# Antibody Fv design against a rubrerythrin-domain protein

The target is a rubrerythrin diiron-binding domain-containing protein from Candidatus Thermoplasmatota, and the sequence used may be a single domain of it. The site is a helical surface where charged side chains mix with hydrophobic ones. All structures and binding effects here are predictions from modelled interfaces, not measurements.

Target: MCSVKRKTEGFYTANEITPSMNNTDLKITTQEEFLSLFGKAYWLETQFENIMQWQAYMTIKNENYRNALFQISHDSEKHKIILTQLITHLKEVTVKNLEDYAGLKEKEIDFKGKWDEEIITELLKNEHLALDLYTKLHTFTDKEFLKKIWTGSNSDQFFKHLEFLIKEEKKHITLLTPLAGKLERIL

Starting Fv: VH: EVQLVESGGGLVKPGGSLRLSCAASGFTNDYYTDHWVRQAPGKGLEWVSSIDNDGGVSYYADSVKGRFTISRDNSGNSLFLQMNSLRVEDTAVYYCARLVDYSFDIDDDPDEFNWGQGTLVTVSS VL: QSVLTQTPSASGTPGQRVTISCSGSRSNIGSFSVYWFQQFPGAAPQLLIYRDDNRASGVPARFSGSKSDTSASLAISGLRSEDEAHYYCAAEDLVSDVLVFGGGTKVTVL

The two are predicted to dock like this:
């Protein structure tokens, strides 16, 4: 029986988060597709929230990089609170079954051997993936479908919170973009 | 009774500089975005610049990028727009505006989008 | 010129219904809430509608907003002389600007 768990070489990949089939402009009208995207967003925010627990974070000396990573980790704690509140409005959805719908495997984030700028670049890629997820959920979730799975009186709250989360991802991308640049090796 | 009050407008020659101020009072919320929006005489509203809720990220319209700098003091009670290398086409009434976003709160509070009275900037020879 | 396209003018007699259109794209109206502002001559804009169809505090019920895909509408039912003003739509944008405006609609009461 093979029990060896494979380490990641970074965050989640684009194929894991936004497969090419899921990049269509079609309305989201099924629970499976909705919870898959929503669950992926929840798990991605969980990884961002945990940045300060990474070994790589502990060793970064550049204060601008550390401050950016801290800001993202702190913001992602708030984003996860928002997502958890939204889960309470979804009929028969728990954090556990949301994980099943997301279809993402647990990963050990390990940036061993990477430069600080490479870590920033990987994080920037994942912020773009988060932006794409929230934008798809906001733009393409069918309102009548959402009302069917919503237990509260005001399903518009879902779109309001997603608009905020989209703005937050744009903020993070703007924060990280000038820090990401050409990789320079010391030889 | 929230209030935004602009100041610092005036007449300036092309290539000159001005610093606009916006005093904010009566706001109790932690999550807002501040904007500068301008309106040339007889024209519509044009977004100029924004600064996020913690002051860490600033945004600029292409027409002003590199020439204008938005800033806010730590209390969020004063918003500024430093305008350098002014051009005739920058002539406008400049408004500060604050969008208070309640998305973090679980309450269904209405969004607030407050405007100041505006300050006139005239760029002319 | 303006990123969002509004009808430039609209008119009606007292008691009529006037509708103002605002056309955008997937990157703005299709992705974000629409705001409507009322501006009287010589005055600052004031929030009229937020999040597509919610009236701001103190706004009469005769004002209503709606959104479909990448277009938004403001309707004024029971038009009154005090409704004569400029009306602007606005939204955030994913791609270029934080906030984009329509060109404005002058509403005239005949």
């Amino acid at each position: 029986m093979c029990s060896v768990k494979r380490k990641t070489e970074g965050f989640y990949t684009a194929n894991e988060i936004t497969p090419s089939m899921n990049n269509t402009d079609l309305k989201i009208t099924t629970q499976e597709e909705f919870l898959s995207l929503f669950g992926k967003a929840y798990w991605l925010e969980t990884q961002f929230e945990n940045i300060m627990q990474w070994q790589a974070y502990m060793t970064i000396k550049n204060e601008n990089y550390r401050n950016a990573l801290f800001q993202i980790s702190h913001d992602s704690e708030k984003h996860k609170i928002i997502l958890t509140q939204l889960i309470t409005h979804l009929k028969e959805v728990t954090v556990k079954n949301l994980e099943d719908y997301a279809g993402l495997k647990e990963k050990e984030i390990d940036f061993k051997g990477k430069w600080d700028e490479e870590i920033i670049t990987e994080l920037l890629k994942n912020e773009h993936l988060a932006l794409d997820l929230y934008t798809k959920l906001h733009t393409f979730t069918d309102k009548e479908f959402l009302k069917k799975i919503w237990t509260g009186s005001n399903s518009d709250q879902f779109f309001k919170h997603l608009e905020f989360l989209i703005k937050e991802e744009k903020k993070h991308i703007t924060l990280l973009t000038p820090l990401a640049g050409k990789l320079e090796r010391i030889l | 009774e929230v209030q935004l009050v602009e100041s610092g407008g005036g007449l300036v020659k092309p290539g000159g500089s001005l610093r606009l101020s916006c005093a904010a009072s009566g706001f109790t919320n932690d999550y807002y975005t501040d904007h500068w929006v301008r309106q040339a005489p007889g024209k519509g509203l044009e977004w100029v610049s924004s600064i996020d809720n913690d002051g860490g990220v600033s945004y600029y319209a292409d027409s002003v990028k590199g020439r204008f700098t938005i800033s806010r003091d730590n209390s969020g009670n004063s918003l500024f727009l430093q305008m350098n290398s002014l051009r005739v086409e920058d002539t406008a009434v400049y408004y500060c505006a604050r969008l208070v976003d309640y998305s973090f709160d679980i309450d269904d509070d209405p969004d607030e989008f407050n405007w100041g009275q505006g300050t006139l900037v005239t760029v002319s020879s | 010129q303006s990123v969002l396209t509004q009808t430039p003018s609209a008119s009606g007699t007292p008691g009529q219904r006037v509708t103002i259109s605002c056309s955008g794209s997937r990157s703005n109206i299709g992705s974000f809430s629409v705001y409507w502002f009322q501006q009287f001559p010589g005055a600052a804009p004031q929030l009229l509608i937020y999040r597509d169809d919610n009236r701001a505090s103190g706004v009469p019920a005769r004002f209503s907003g709606s959104k479909s895909d990448t277009s938004a509408s403001l309707a004024i039912s029971g038009l009154r002389s005090e409704d004569e003003a400029h009306y602007y739509c606005a939204a955030e944008d994913l791609v270029s600007d934080v906030l984009v405006f329509g060109g404005g609609t002058k509403v005239t009461v005949l």

Numbering is sequential along each chain. Binder residues carry the label VH or VL, and all other residues belong to the target. At the start, CDR-H1 reaches Lys78, CDR-H2 sits at Lys171, and CDR-H3 extends from Ile82 to Lys167. The VL loops cover His138 and the stretch from Lys160 to Lys170. Each design is made from the running best and compared with it.

Design 1. According to the prediction, VH p.Val100Pro makes the binder better at holding the target. Neither side chain makes a lasting contact from this CDR-H3 position, but its neighbours change: VH Asp101 now rests on Phe164, and VH Tyr102 on Ile82 and Phe164. VH Ser103 leaves Lys160, and hydrogen bonds from VH Asp54 to Gln71 and from the VH Ile106 backbone to Gln157 disappear. Proline restricts the backbone and may settle the loop against the hydrophobic patch. This becomes the running best.

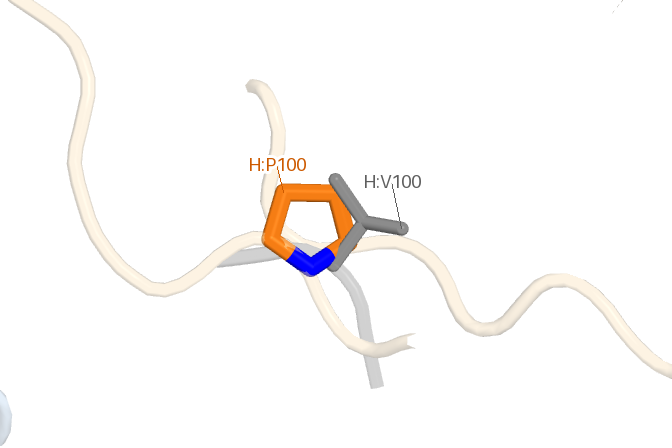
VH p.Val100Pro, with no target residue near enough to draw; close-ups show the old side chain in gray, the new one in orange and target residues in blue. Throughout, dashed lines are the polar contacts of just the one model drawn; the text counts only contacts that most of the models share.

Design 2. VL p.Leu94Asp on the binder: predicted binding down versus the running best. In CDR-L3, the leucine hydrogen-bonds to Lys170 through its backbone, whereas the aspartate lies against that lysine and forms a salt bridge. An exposed ion pair may not repay the loss of the backbone bond and of a hydrophobic side chain near Ile166. The leucine stays.

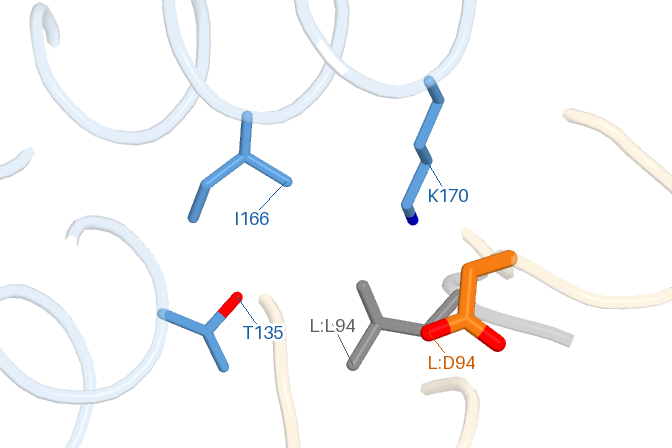
VL p.Leu94Asp with target Thr135, Ile166 and Lys170.

Design 3. Binding to the target under VH p.Tyr31Phe with VL p.Phe32Tyr, p.Arg51Glu and p.Asp97Asn is predicted to be severely impaired. Beforehand, VH Tyr31 lies on Lys78, VL Phe32 on Glu163 and Ile166, and VL Arg51 on Lys160, while VL Asp97 grazes Lys170. A glutamate facing Lys160 looks complementary, but the variant cannot be placed reliably and no single substitution can be blamed. None is kept.

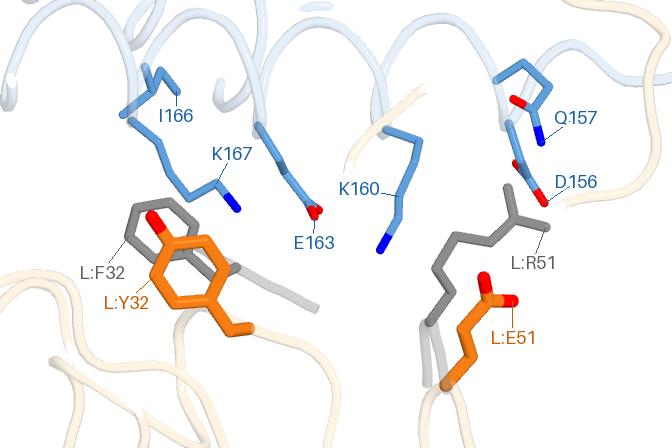
VL p.Phe32Tyr and p.Arg51Glu with target Asp156, Gln157, Lys160, Glu163, Ile166 and Lys167.

Design 4. With VH p.Tyr59Glu and VL p.Leu94Glu, the modelled complex seems far more loosely bound. VH Tyr59 in CDR-H2 only brushes Lys171, and VL Leu94 supplies the backbone bond to Lys170. Both become acids near lysines, yet no dependable pose emerges. The result fits design 2 in disfavouring an acid at VL 94, although the VH change may contribute. Both are dropped.

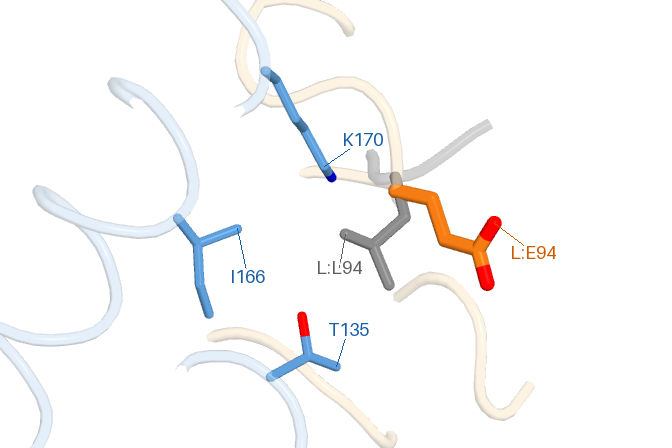
VL p.Leu94Glu with target Thr135, Ile166 and Lys170.

Design 5. Should VL p.Asp93Gly be made, recognition of the target is expected to deteriorate. Both residues hydrogen-bond to Lys170 through the backbone, so the contacts do not explain the drop. Glycine may loosen CDR-L3, and it removes a negative charge near a basic surface. The aspartate is retained.

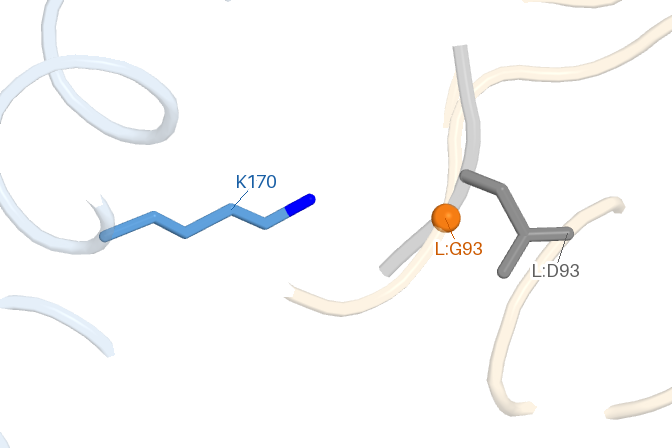
VL p.Asp93Gly with target Lys170.

Design 6. The predicted outcome of VH p.Ile106Leu with VL p.Ser31Ile is a strongly destabilized complex. VH Ile106 in CDR-H3 nestles against Gln85, Leu86, His89 and His161, and the backbone of VL Ser31 in CDR-L1 bonds to His138. One substitution moves a side-chain branch and the other adds bulk beside the backbone. Either could disturb the fit, but the variant's position is too uncertain to tell. Neither is kept.

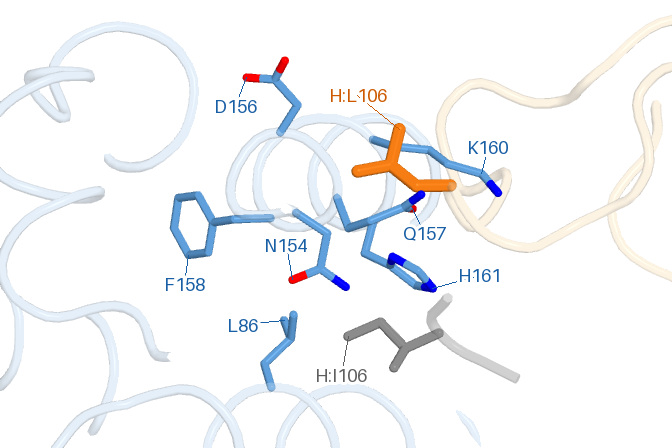
VH p.Ile106Leu overlaid on the earlier pose, with target Leu86, Asn154, Asp156, Gln157, Phe158, Lys160 and His161.

Design 7. According to the prediction, VH p.Tyr59Lys, p.Asp108Asn and p.Asp111Ser with VL p.Asp93Val make the binder much worse at holding the target. VH Asp111 had rested on Lys160, with VH Asp108 at the fringe of Gln157 and Lys160. VH Tyr59 had skimmed Lys171, and the VL Asp93 backbone had bonded to Lys170. No trustworthy pose is found. Every substitution makes the binder more positive opposite lysines, which suggests a shared electrostatic cost. The set is discarded.

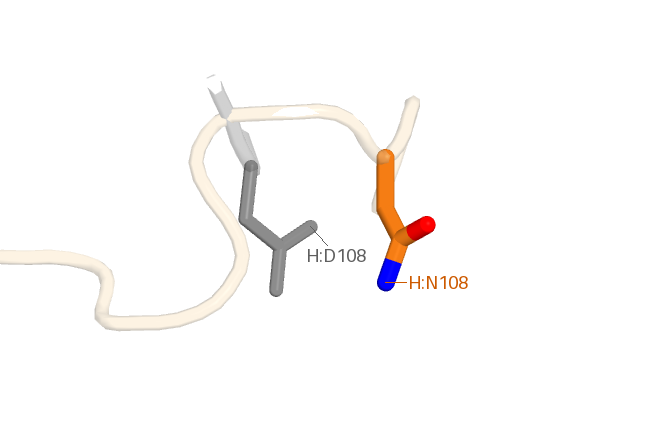
VH p.Asp108Asn overlaid on the earlier pose, with no target residue near enough to draw.

Design 8. VH p.Tyr59Phe, p.Tyr102Arg and p.Asp108Ser with VL p.Phe32Asn on the binder: predicted binding sharply down versus the running best. VH 59 and 108 are peripheral, but VH Tyr102 covers Ile82 and Phe164, and VL Phe32 covers Glu163 and Ile166. Charged or polar groups replace these rings beside hydrophobic surface, and the binder finds no convincing placement. The individual effects cannot be separated, and nothing carries forward.

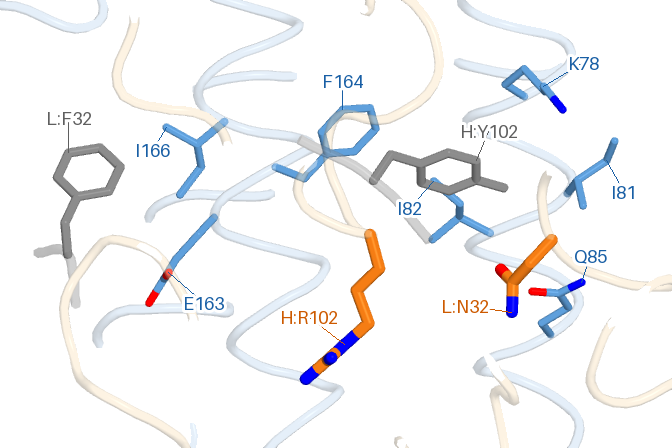
VH p.Tyr102Arg and VL p.Phe32Asn with target Lys78, Ile81, Ile82, Gln85, Glu163, Phe164 and Ile166.

Design 9. Binding to the target under VH p.Tyr31Phe and VL p.Ser31Ala is predicted to be greatly impaired. Each substitution merely removes a hydroxyl. Phenylalanine could in principle still lie on Lys78, and alanine could keep the backbone bond to His138, so the old contacts do not explain why the pose becomes unreliable. The tyrosine hydroxyl, which bonds to Lys78 in the starting design, may matter, but it is not tested alone. Both are set aside.

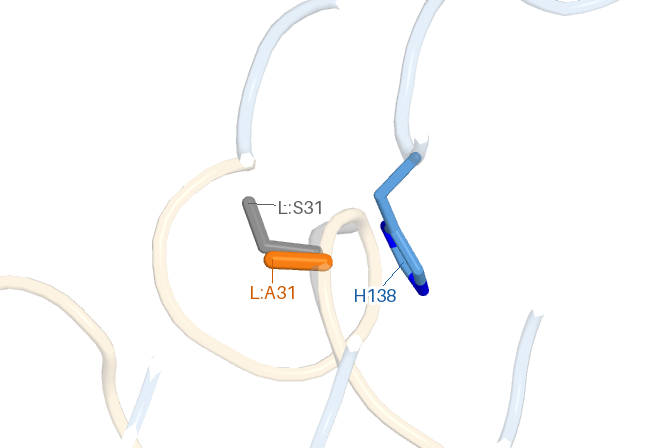
VL p.Ser31Ala with target His138.

Design 10. With VH p.Asp54Arg, p.Gly55Tyr and p.Val57Ile plus VL p.Glu92Asp, the modelled complex seems more tightly bound. The pose shifts, and CDR-H2 positions that previously made no stable contact now engage. VH Arg54 forms salt bridges with Asp75 and Glu168, despite sitting near the like-charged Lys171. VH Tyr55 lies against Gln71, Lys171, His172 and Leu175 and hydrogen-bonds to Asp75 and His172. VH Ile57 keeps the valine's contact with Lys171 and adds Thr174, while VL Asp92 preserves the salt bridge to Lys167.

Elsewhere, VH Tyr31 reaches Phe164, VH Tyr102 bonds to His161, and VH Asp101 switches from Lys167 to Lys171. Filling unused surface with matching charge and an aromatic ring plausibly explains the gain, though the credit belongs to the whole set. This is the new running best.

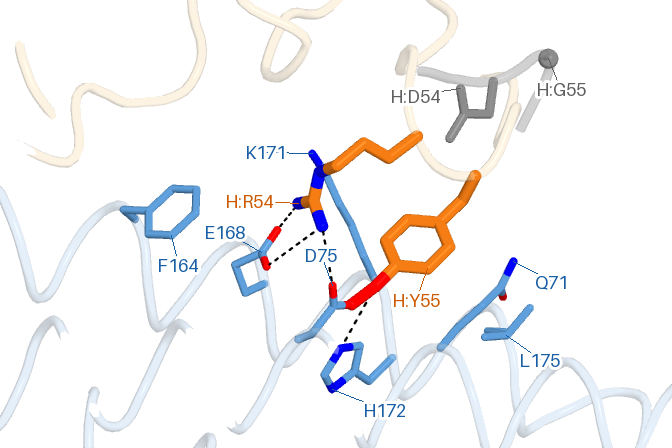
VH p.Gly55Tyr and p.Asp54Arg, with the old binder overlaid on the new pose and target Gln71, Asp75, Phe164, Glu168, Lys171, His172 and Leu175.

Design 11. Should VH p.Tyr55Thr and VL p.Gly30Gln be made, recognition of the target is expected to deteriorate. The short threonine only grazes Lys171, giving up the tyrosine's broad packing and its bonds to Asp75 and His172. VL 30 remains marginal, moving from His138 to Thr139. VH Phe104 leaves Lys78 and Ile82, VH Tyr102 loses its bond to His161, and VL Arg51 approaches the like-charged Lys160. New salt bridges, VH Asp52 to Lys171 and VL Arg26 to Asp25, apparently do not compensate. Losing the ring is the likelier cause, though it is not isolated. Neither change is kept.

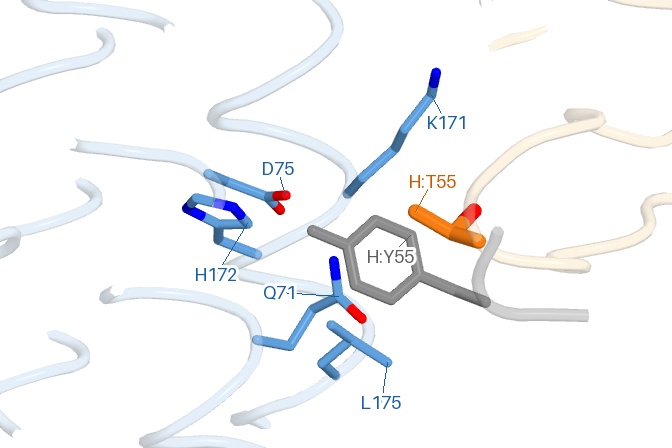
VH p.Tyr55Thr with target Gln71, Asp75, Lys171, His172 and Leu175.

Design 12. The predicted outcome of VL p.Ser33Asn is a destabilized complex. In CDR-L1, the serine hydrogen-bonds to Glu163 through both backbone and hydroxyl. Asparagine makes only glancing contact with Lys160 and Glu163, and neighbouring VL Phe32 comes off Ile166. The longer side chain probably cannot reproduce the serine's close geometry. The serine stays.

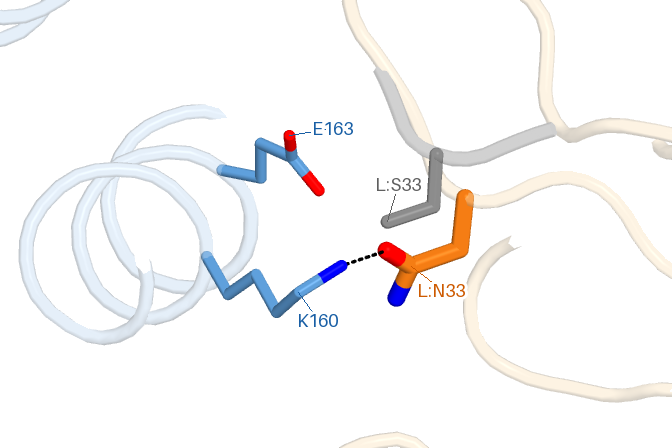
VL p.Ser33Asn with target Lys160 and Glu163.

Design 13. According to the prediction, VH p.Asp52Leu, p.Tyr102Phe and p.Asp107Gln with VL p.Asp97Thr make the binder far worse at holding the target. In the running best, VH Asp52 lies against Lys171, VH Tyr102 bonds to His161 while covering Ile82 and Phe164, VH Asp107 bonds to Asn154, and VL Asp97 pairs with Lys170. The variant has no credible pose. As in design 7, removing acids opposite lysines is a possible cause. The set is dropped.

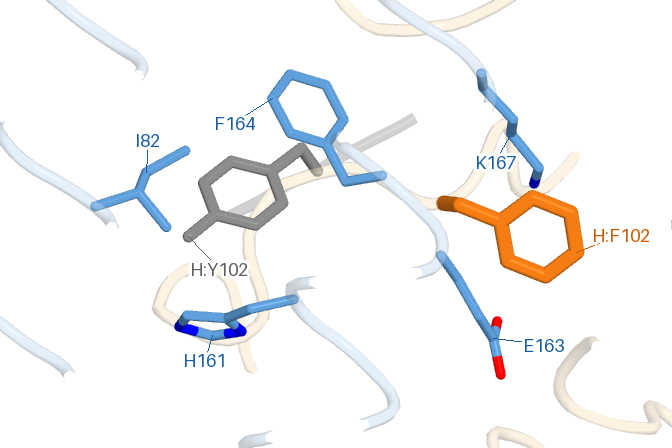
VH p.Tyr102Phe overlaid on the earlier pose, with target Ile82, His161, Glu163, Phe164 and Lys167.

Design 14. VL p.Asp97Ile on the binder: predicted binding down versus the running best. Isoleucine touches Lys170 but cannot form the aspartate's salt bridge, and VL Asp52 also loses its bridge to Lys160. This CDR-L3 position appears to need its charge, consistent with the neutral replacements in designs 3 and 13. The aspartate remains.

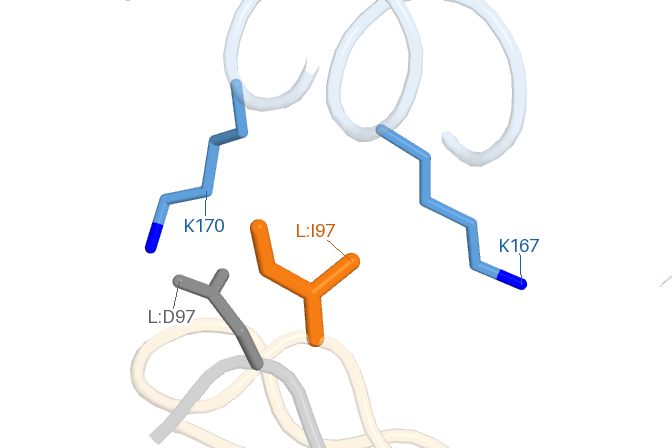
VL p.Asp97Ile with target Lys167 and Lys170.

Design 15. Binding to the target under VH p.Tyr102Asp and VL p.Phe32Pro is predicted to be severely impaired. The tyrosine had covered Ile82, His161 and Phe164, and the phenylalanine Glu163, Ile166 and Lys167. Aspartate would bring charge to a hydrophobic patch, and proline could distort CDR-L1 beside VL Ser33. Without a reliable pose, both explanations are tentative. Neither is adopted.

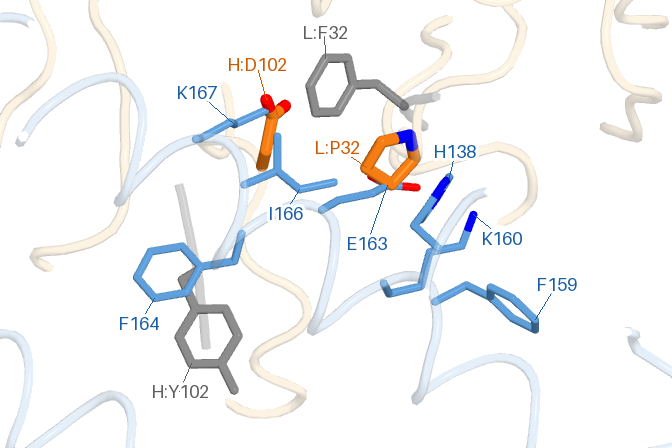
VH p.Tyr102Asp and VL p.Phe32Pro overlaid on the earlier pose, with target His138, Phe159, Lys160, Glu163, Phe164, Ile166 and Lys167.

Design 16. With VH p.Tyr102Asn, the modelled complex seems about as tightly bound. Asparagine keeps none of the tyrosine's contacts with Ile82, His161 and Phe164, but VH Ser103 moves onto Phe164 and may partly compensate. The ring thus appears dispensable, so its loss alone is unlikely to explain designs 8 and 15. The running best is unchanged.

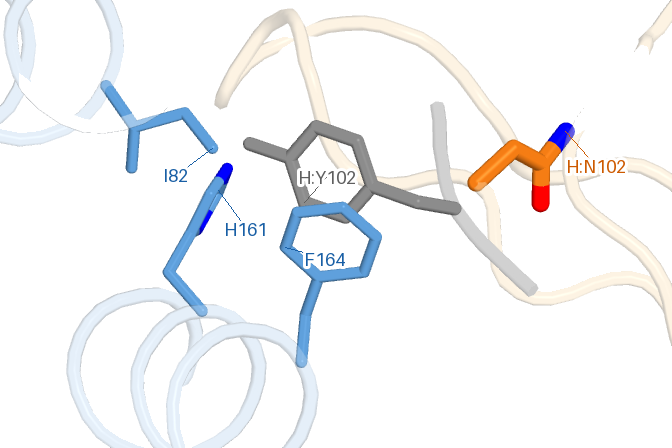
VH p.Tyr102Asn with target Ile82, His161 and Phe164.

Design 17. Should VH p.Thr33Asp and VL p.Ser31Leu be made, recognition of the target is expected to improve. In CDR-H1, a threonine that only skims Lys171 gives way to an aspartate that forms a salt bridge with it, while VH Ile57 leaves that lysine. VL Ser31 had been at the margin of His138 and Glu163; the leucine lies against His138 and bonds to it through the backbone. Either change could drive the gain. Isoleucine and alanine at VL 31 fared poorly with other partners on an earlier background, so hydrophobicity there is no general rule. Both substitutions are kept.

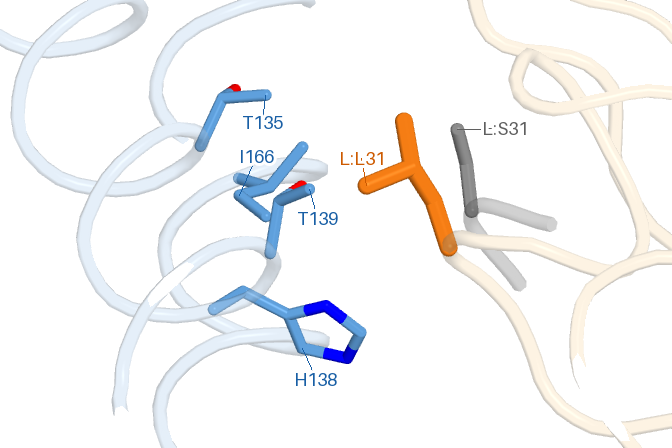
VL p.Ser31Leu, with the old binder overlaid on the new pose and target Thr135, His138, Thr139 and Ile166.

Design 17 is the best overall. It carries VH p.Thr33Asp, p.Asp54Arg, p.Gly55Tyr, p.Val57Ile and p.Val100Pro, with VL p.Ser31Leu and p.Glu92Asp. Its predicted binding is far better than that of the starting Fv, and confidence in its interface is moderate.

Final Fv: VH: EVQLVESGGGLVKPGGSLRLSCAASGFTNDYYDDHWVRQAPGKGLEWVSSIDNRYGISYYADSVKGRFTISRDNSGNSLFLQMNSLRVEDTAVYYCARLPDYSFDIDDDPDEFNWGQGTLVTVSS VL: QSVLTQTPSASGTPGQRVTISCSGSRSNIGLFSVYWFQQFPGAAPQLLIYRDDNRASGVPARFSGSKSDTSASLAISGLRSEDEAHYYCAADDLVSDVLVFGGGTKVTVL

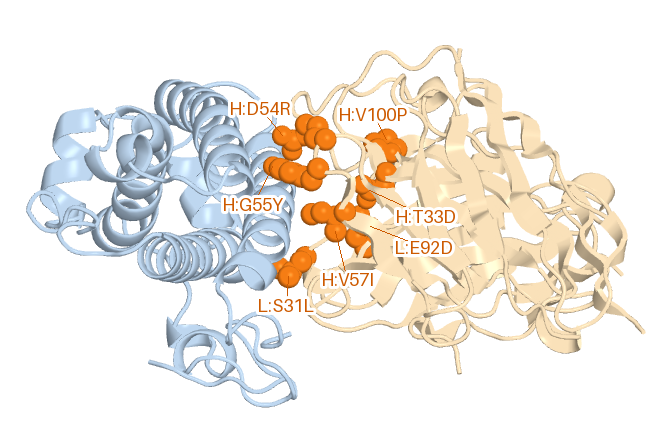
The whole final complex, with the target pale blue, the binder pale orange and side chains that differ from the start as orange spheres.

For this target, the predictions favor charges matched to each part of the site. Aspartates meet the lysines: VH 33 at Lys171, VH 101 and VL 92 at Lys167, VL 97 at Lys170, and VL 52 at Lys160. An arginine at VH 54 meets Asp75 and Glu168. Of these, only VL 97 is tested by a lone substitution.

The favored packing comes from tyrosine at VH 55 by His172 and Leu175, VH Tyr31 and VH Phe104 over Lys78 and Phe164, VL Phe32 and VL Leu94 on Ile166, and VL Leu31 at His138. Proline at VH 100 seems to help through loop shape, and the small hydroxyl of VL Ser33 suits Glu163. VH 102 tolerates asparagine.

The predictions argue against stripping acids from the lysine-facing loops, shrinking VH 55, and putting asparagine at VL 33 or glycine at VL 93. They also disfavor an acid at VL 94, even where it gains a salt bridge.